The target was a WXG100 family type VII secretion target from Bacillaceae.

Target sequence: MKINVGQAYSQANRISDYAQDLNDIKSRLQDFKGNLNSGWQAQEMVYINNAINSISREISELQTLLFSIGPDIVAAANEIRREEEAREAAERAAAERAAAEREARLKNTGLR

Starting binder: MNKEERLDKLEKRVEMYEKIAETMVILIKGLFAVKKNPGDKKLYKKYKKIAKEAMKEGPPSFKEFFKQIYLALKKMEKEANS

Predicted complex (target, then binder):
Amino acid sequence: MKINVGQAYSQANRISDYAQDLNDIKSRLQDFKGNLNSGWQAQEMVYINNAINSISREISELQTLLFSIGPDIVAAANEIRREEEAREAAERAAAERAAAEREARLKNTGLR
Amino acid sequence: MNKEERLDKLEKRVEMYEKIAETMVILIKGLFAVKKNPGDKKLYKKYKKIAKEAMKEGPPSFKEFFKQIYLALKKMEKEANS
Repeated sequence: MKINVGQAYSQANRISDYAQDLNDIKSRLQDFKGNLNSGWQAQEMVYINNAINSISREISELQTLLFSIGPDIVAAANEIRREEEAREAAERAAAERAAAEREARLKNTGLR
Repeated sequence: MNKEERLDKLEKRVEMYEKIAETMVILIKGLFAVKKNPGDKKLYKKYKKIAKEAMKEGPPSFKEFFKQIYLALKKMEKEANS
């Protein structure tokens, strides 16, 4: 079966990029929360802070899922590459044996 | 569920969260803009509209955030007009 290792790597990179984008947004939200708290003292800021905290947890959970899927895809691609390398090594070994057998036959037939 | 179906579902969730998170960042920046320019009535209208539309979709925690932004903008607008 023909498997596209490059596509698997591309998918893993896309997932990792999305996870990083969410990390950047989460970090920016924390910065904004800090700025709000230092410059704004009001009851509505308590409610906004609580909501930001809940949302940051949800983003972190999604990031965890994305990182988990990304490593799985890369792991599958690495397994495919190992199988391809083993096949190529076996092909080289078979070619070497065939060459050695061909050389031995030539010696037995008396070729010079 | 195969790996491709799992990936497709997660990418759709990421896109939804990215869109909602982008709106959150916009509204937080909007609060700062309103705070720096309390006489600019166009800013209140702009960000109140964004917050009101954002309240309609998403998980409850996201809806609560957008609701609180909307209410904060209304209060700031009332104070600026008094």

All structures and binding outcomes here were computed, and none was measured in an assay.

The first step made Val25Glu in the starting binder, where the valine had rested against target Phe32. The mutation was predicted to make a far better binder. Glu25 kept that contact and formed a salt bridge with target Arg28, so charge pairing was the likely gain. This variant became the template, the best design so far and the base for further mutations.

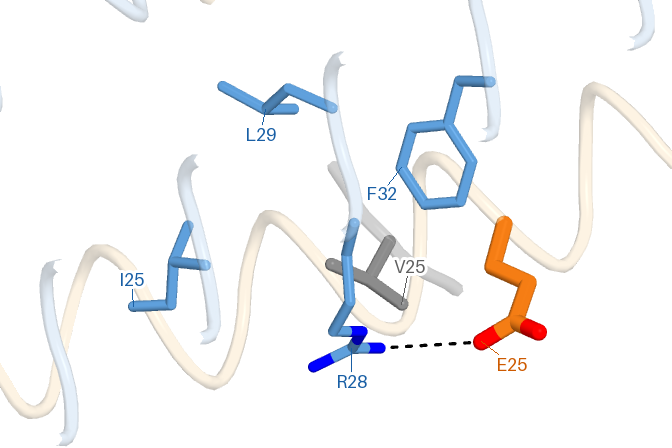
Val25Glu, with the old side chain in gray, the new one in orange, and target Ile25, Arg28, Leu29 and Phe32 in blue. In every panel, a dashed line is a polar contact in that particular model; the text follows the consensus of the predictions, so the two can differ.

Step 2, Tyr17Ile/Lys75Thr, replaced a tyrosine lying against target Ile59 and Leu62 and a lysine paired with target Glu44. In the model the mutations greatly hindered binding, and they were dropped. Ile17 touched target Leu22 instead, Thr75 had no lasting partner, and the binder shifted. Losing either the ring or the salt bridge could have been responsible.

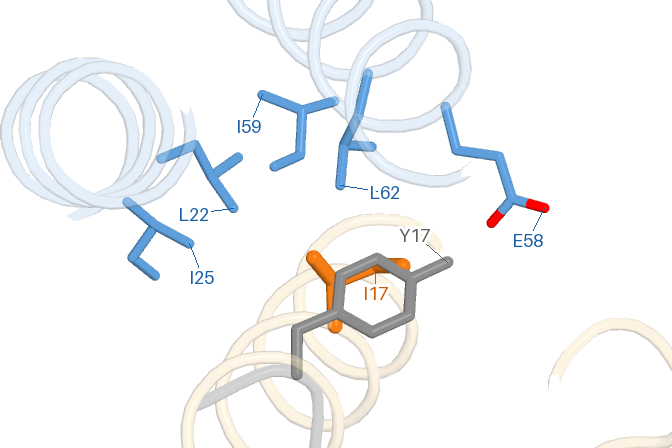
Tyr17Ile among target Leu22, Ile59 and Leu62.

Step 3 was Glu18Lys/Ala72Tyr. The glutamate had touched target Ile25, and the alanine target Glu44. The variant was expected to bind more strongly than the template and replaced it. Lys18 added a salt bridge to target Asp21, while Tyr72 lay against target Trp40 and Met45 and hydrogen-bonded to Trp40 and Glu44. Both the complementary charge and the larger side chain plausibly contributed.

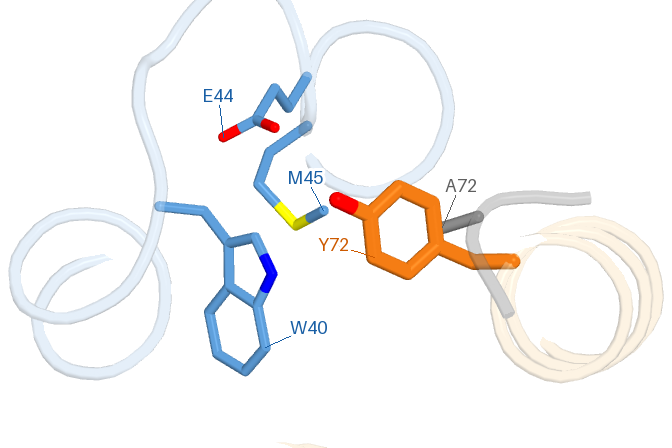
Ala72Tyr with target Trp40, Glu44 and Met45.

Step 4 made Leu7Lys/Lys35Phe. The leucine had sat against target Gln11 and Ile15, and the lysine had lain along target Trp40, hydrogen-bonding to the backbone of Gly39. The pair was predicted to leave a far poorer binder, and the template stood. No reliable bound arrangement emerged, so contacts could not explain the loss, although a charge beside nonpolar target Ile15 might have been costly.

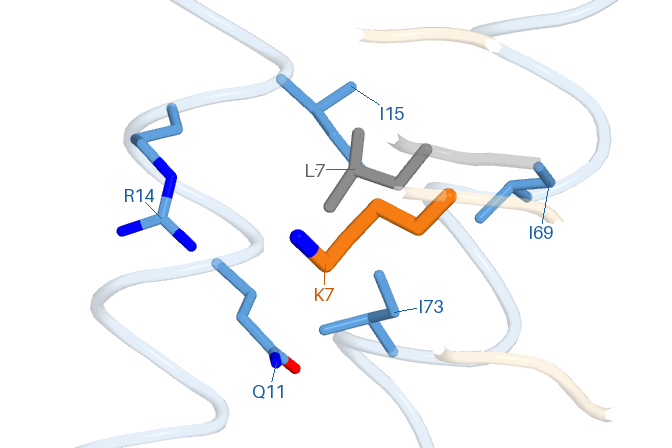
Leu7Lys with target Gln11, Arg14 and Ile15.

Step 5 was Glu4Pro/Arg6Asp/Phe32Ile. Binder Glu4 had lacked a consistent partner, Arg6 had touched target Ile69, and binder Phe32 had covered target Asn35, Gly39 and Trp40. The set sharply hindered modelled binding and was discarded. Neither Pro4 nor Asp6 held a contact, and Ile32 only grazed target Trp40. Reduced packing was a possible cause, as was proline disturbing the first helix.

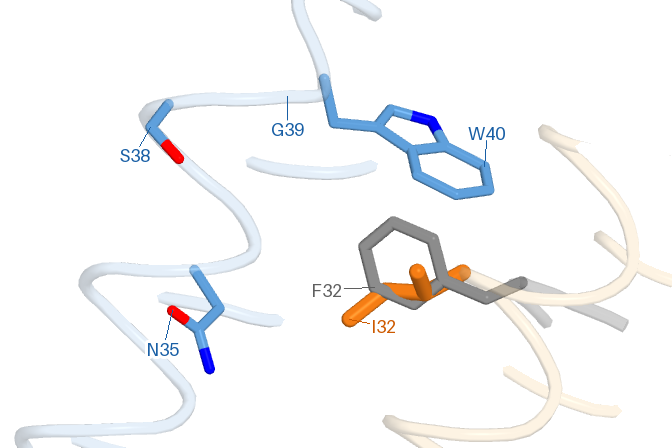
Phe32Ile beside target Asn35, Gly39 and Trp40.

Step 6, Lys3Leu/Arg13Lys, changed residues that had touched target Asp72 and Leu62, respectively. Predicted binding was on par with the template, which was retained. Leu3 met target Ile73, and Lys13 stayed against target Leu62. Apparently one peripheral contact substituted for another, while lysine preserved the charge and much of the reach of arginine.

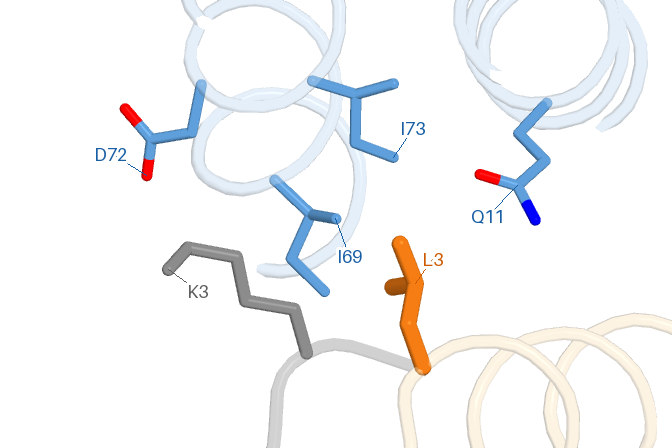
Lys3Leu near target Asp72 and Ile73.

Step 7 made Leu7Ile/Tyr17Lys, where the leucine had contacted target Gln11 and Ile15 and the tyrosine target Ile59 and Leu62. The result was computed to be a much poorer binder and was set aside. In a shifted complex, Ile7 met target Gln11, Ile69 and Ile73, and Lys17 touched target Leu62 and paired with Glu58. The new salt bridge seemingly could not offset altered packing at one or both positions.

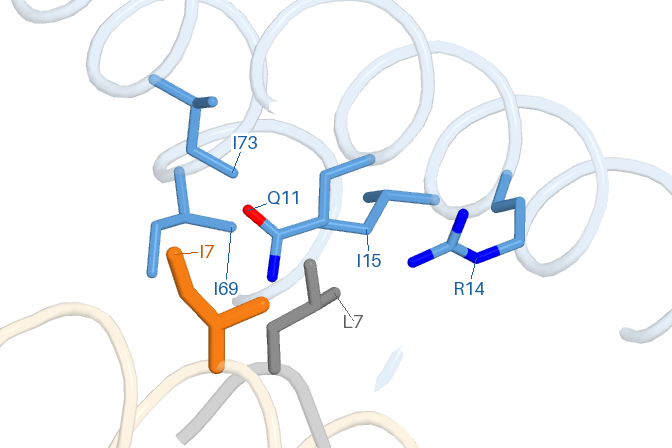
Leu7Ile among target Gln11, Ile15, Ile69 and Ile73.

Step 8 was Arg6Val/Arg13Met/Tyr17Asp. The original side chains had lain on a nonpolar stretch of the target, Arg6 on its Ile69, Arg13 on its Leu62, and Tyr17 on its Ile59 and Leu62. The mutations severely hindered predicted binding and were not kept. The binder could not be placed with confidence, leaving no contacts to interpret, but a short, charged aspartate seemed ill suited to that surface.

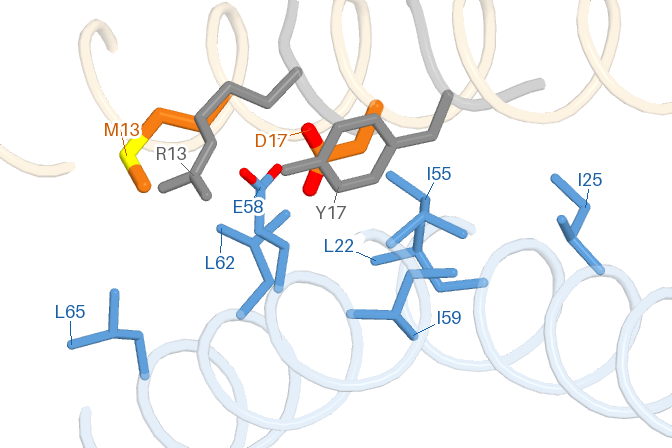
Tyr17Asp and Arg13Met with target Glu58, Ile59, Leu62 and Leu65.

Step 9 made Lys3Leu/Phe32Asn/Tyr72Leu. The lysine had touched target Asp72, the phenylalanine target Asn35, Gly39 and Trp40, and the tyrosine target Trp40, Glu44 and Met45. The variant was expected to bind about as well as the template, which stayed. Leu3 reached target Ile73, Asn32 hydrogen-bonded to target Asn35 and Trp40, and Leu72 leaned on that same tryptophan. These replacement contacts may have roughly balanced those lost.

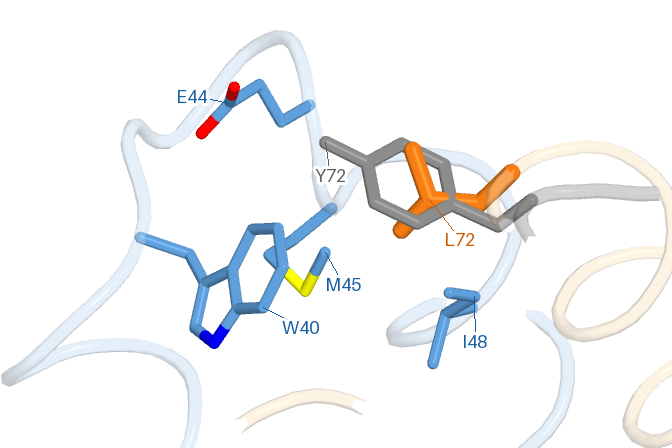
Tyr72Leu with target Trp40, Glu44, Met45 and Ile48.

Step 10, Glu4Asn, altered a residue with no persistent contact. It was predicted to leave binding essentially unchanged and was not carried forward. Asn4 hydrogen-bonded to target Gln11, but such a bond near the helix end probably offered little over bonding to water.

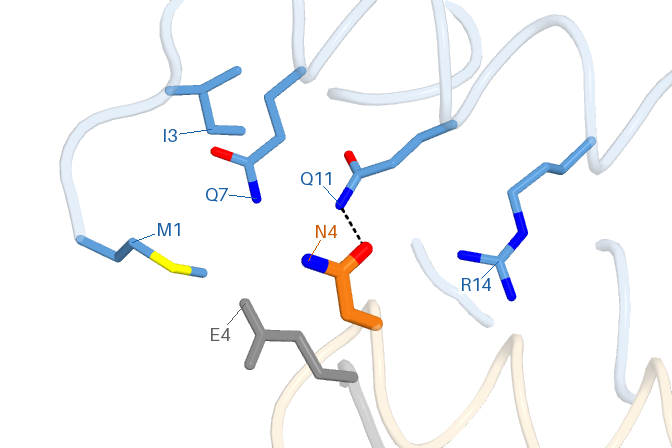
Glu4Asn near target Gln7, Gln11 and Arg14.

Step 11, Leu10Lys, replaced a leucine nestled among target Leu62, Leu65, Leu66 and Ile69. This mutation alone greatly hindered computed binding and was rejected. Lys10 reached only target Leu62 and Leu65. The likely penalty was thinner packing together with a charge on a hydrophobic patch.

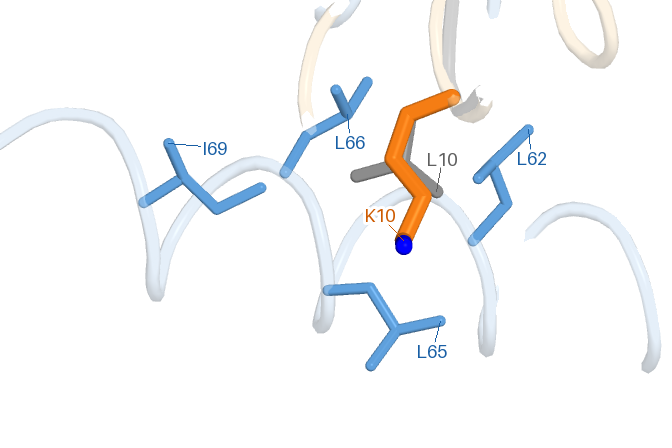
Leu10Lys against target Leu62, Leu65, Leu66 and Ile69.

Step 12 was Leu7Ile/Ser61Glu/Gln68Arg. The leucine had touched target Gln11 and Ile15, and the glutamine target Tyr47 and Ile48. The serine had sat by target Ser54 and Ile55, hydrogen-bonding to Glu58. Weaker binding was predicted, so the template remained. The binder shifted, with Ile7 on target Gln11, Ile69 and Ile73, Glu61 bonded to target Ser54, and Arg68 on target Tyr47 alone. Repulsion between the new glutamate and target Glu58 was one possible cause.

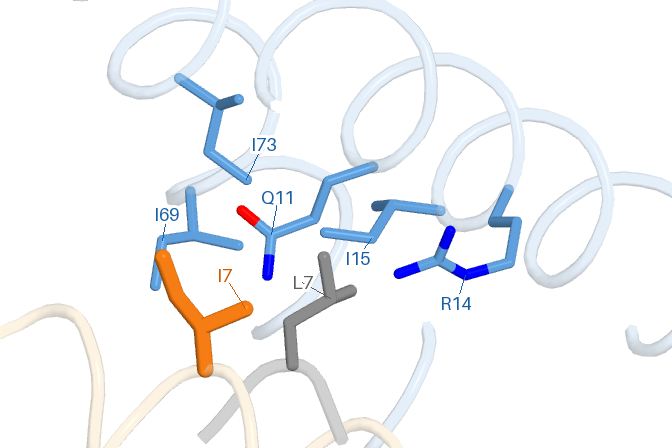
Leu7Ile with target Gln11, Arg14, Ile15, Ile69 and Ile73.

Step 13 made Lys18Ile/Lys35Phe/Phe62Ser. Binder Lys18 had paired with target Asp21 and touched Ile25, Lys35 had engaged target Gly39 and Trp40, and Phe62 had rested on target Ile55. The combination was about binding-neutral in the model and was not adopted. Ile18 kept both neighbours without the salt bridge, Phe35 stayed on target Trp40, and Ser62 scarcely reached target Ile55. New contacts from binder Tyr17 to target Ile55 and Glu58 may have compensated. Tolerance of Phe35 here made Leu7Lys the likelier problem in step 4.

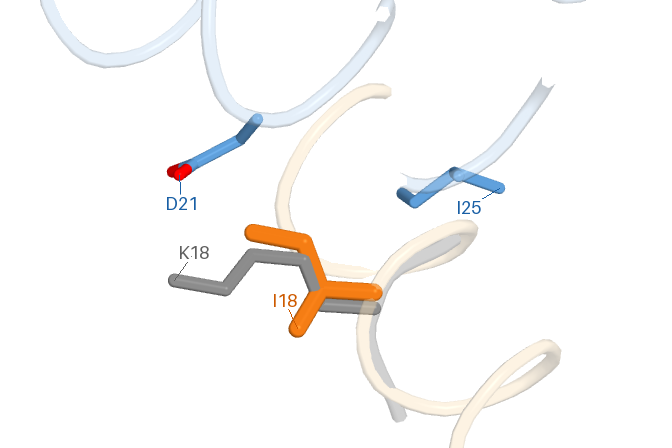
Lys18Ile beside target Asp21 and Ile25.

Step 14, Leu31Tyr/Ser61Ala, replaced a leucine resting on target Trp40 and the serine bonded to target Glu58. The variant was expected to bind far more weakly than the template and was dropped. Tyr31 touched target Trp40 and bonded to the Gly39 backbone, but binder Phe32 and Lys35 lost their hold on that tryptophan. Ala61 remained by target Ser54 and Ile55 without a hydrogen bond. Crowding by the larger ring, the missing serine hydroxyl, or both could have been at fault.

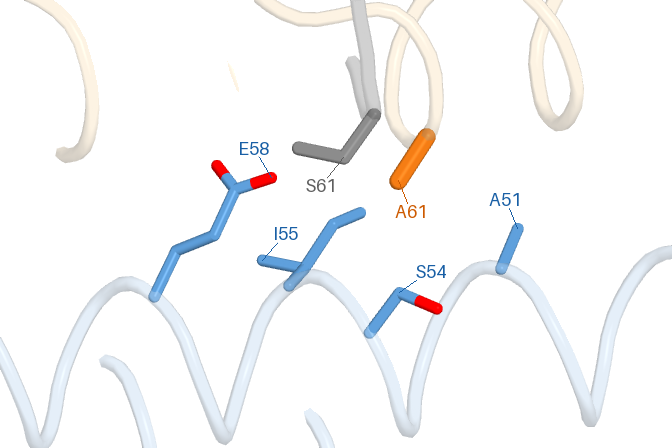
Ser61Ala with target Ser54, Ile55 and Glu58.

Step 15, Leu10Tyr, returned to the leucine among target Leu62, Leu65, Leu66 and Ile69. The mutation was predicted to leave an equivalent binder, and the template kept its leucine. Tyr10 retained all those neighbours, suggesting that the patch accepted a bulky uncharged side chain more readily than lysine.

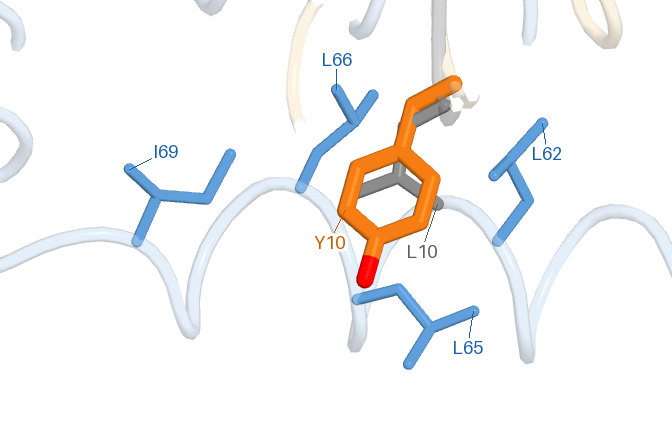
Leu10Tyr against target Leu62, Leu65, Leu66 and Ile69.

Step 16, Tyr72Asn, removed a side chain that had covered target Trp40 and Met45 and hydrogen-bonded to Trp40 and Glu44. It hindered predicted binding and was not kept. Asn72 bonded to target Glu44 and Tyr47 but lost the packing. Since leucine had been tolerated in step 9, nonpolar contact with the tryptophan probably mattered more than hydrogen bonds.

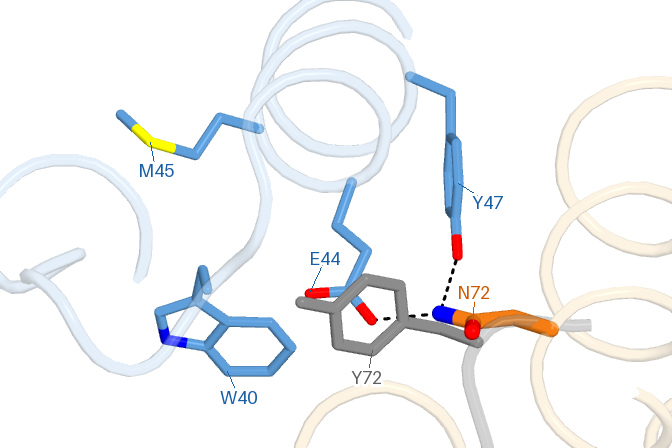
Tyr72Asn with target Trp40, Glu44, Met45 and Tyr47.

Step 17 was Lys3Ser/Glu11Gln/Glu22Asp. Binder Lys3 had touched target Asp72, Glu11 had paired with target Arg14 and lain against Tyr18, and Glu22 had paired with target Arg28. The variant was expected to bind more strongly and became the template. Ser3 hydrogen-bonded to target Gln11, binder Gln11 bonded to target Tyr18, and Asp22 preserved the salt bridge. Target Arg14 was paired with binder Glu4 and Asp8. The new hydrogen bonds may have helped, though no mutation was tested alone.

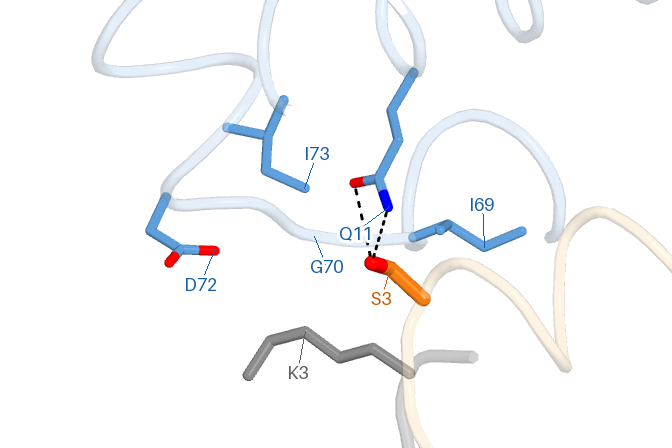
Lys3Ser near target Gln11, Asp72 and Ile73.

The best design overall carried Lys3Ser/Glu11Gln/Glu18Lys/Glu22Asp/Val25Glu/Ala72Tyr. Its interface was modelled with confidence, and it was predicted to bind far better than the starting binder.

Final binder: MNSEERLDKLQKRVEMYKKIADTMEILIKGLFAVKKNPGDKKLYKKYKKIAKEAMKEGPPSFKEFFKQIYLYLKKMEKEANS

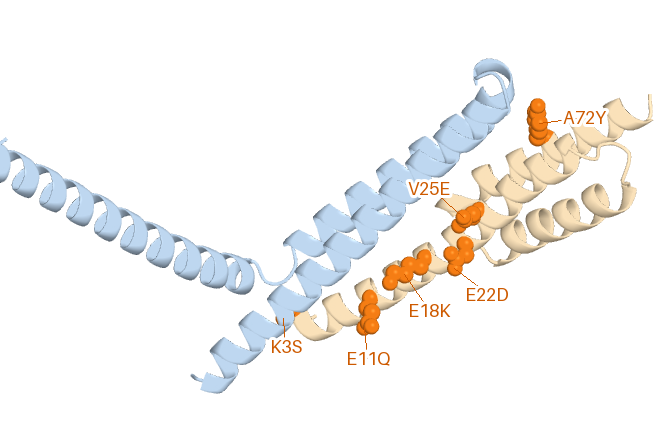
The final complex, with the target in pale blue, the binder in pale orange, and side chains differing from the start as orange spheres.

The predictions favored a hydrophobic binding face bordered by matched charges. The clearest single gain was glutamate at binder position 25, opposite target Arg28. Position 10 needed a large uncharged side chain, leucine or tyrosine, on the target's leucine-rich patch. Position 72 did best with bulk against target Trp40, from tyrosine or apparently leucine. Binder Met24, Ile28, Phe65 and Ile69 supplied further nonpolar contacts but were never varied.

On the less direct evidence of combined mutations, the predictions also favored keeping binder Leu7, Tyr17, Leu31 and Ser61, along with the set of Ser3, Gln11 and Asp22. Lysine at position 18 suited target Asp21, although isoleucine was tolerated. The changes to avoid were a charge at position 10 and probably at 7 or 17, a small polar residue at 72, and more generally giving up nonpolar packing for a new hydrogen bond or salt bridge.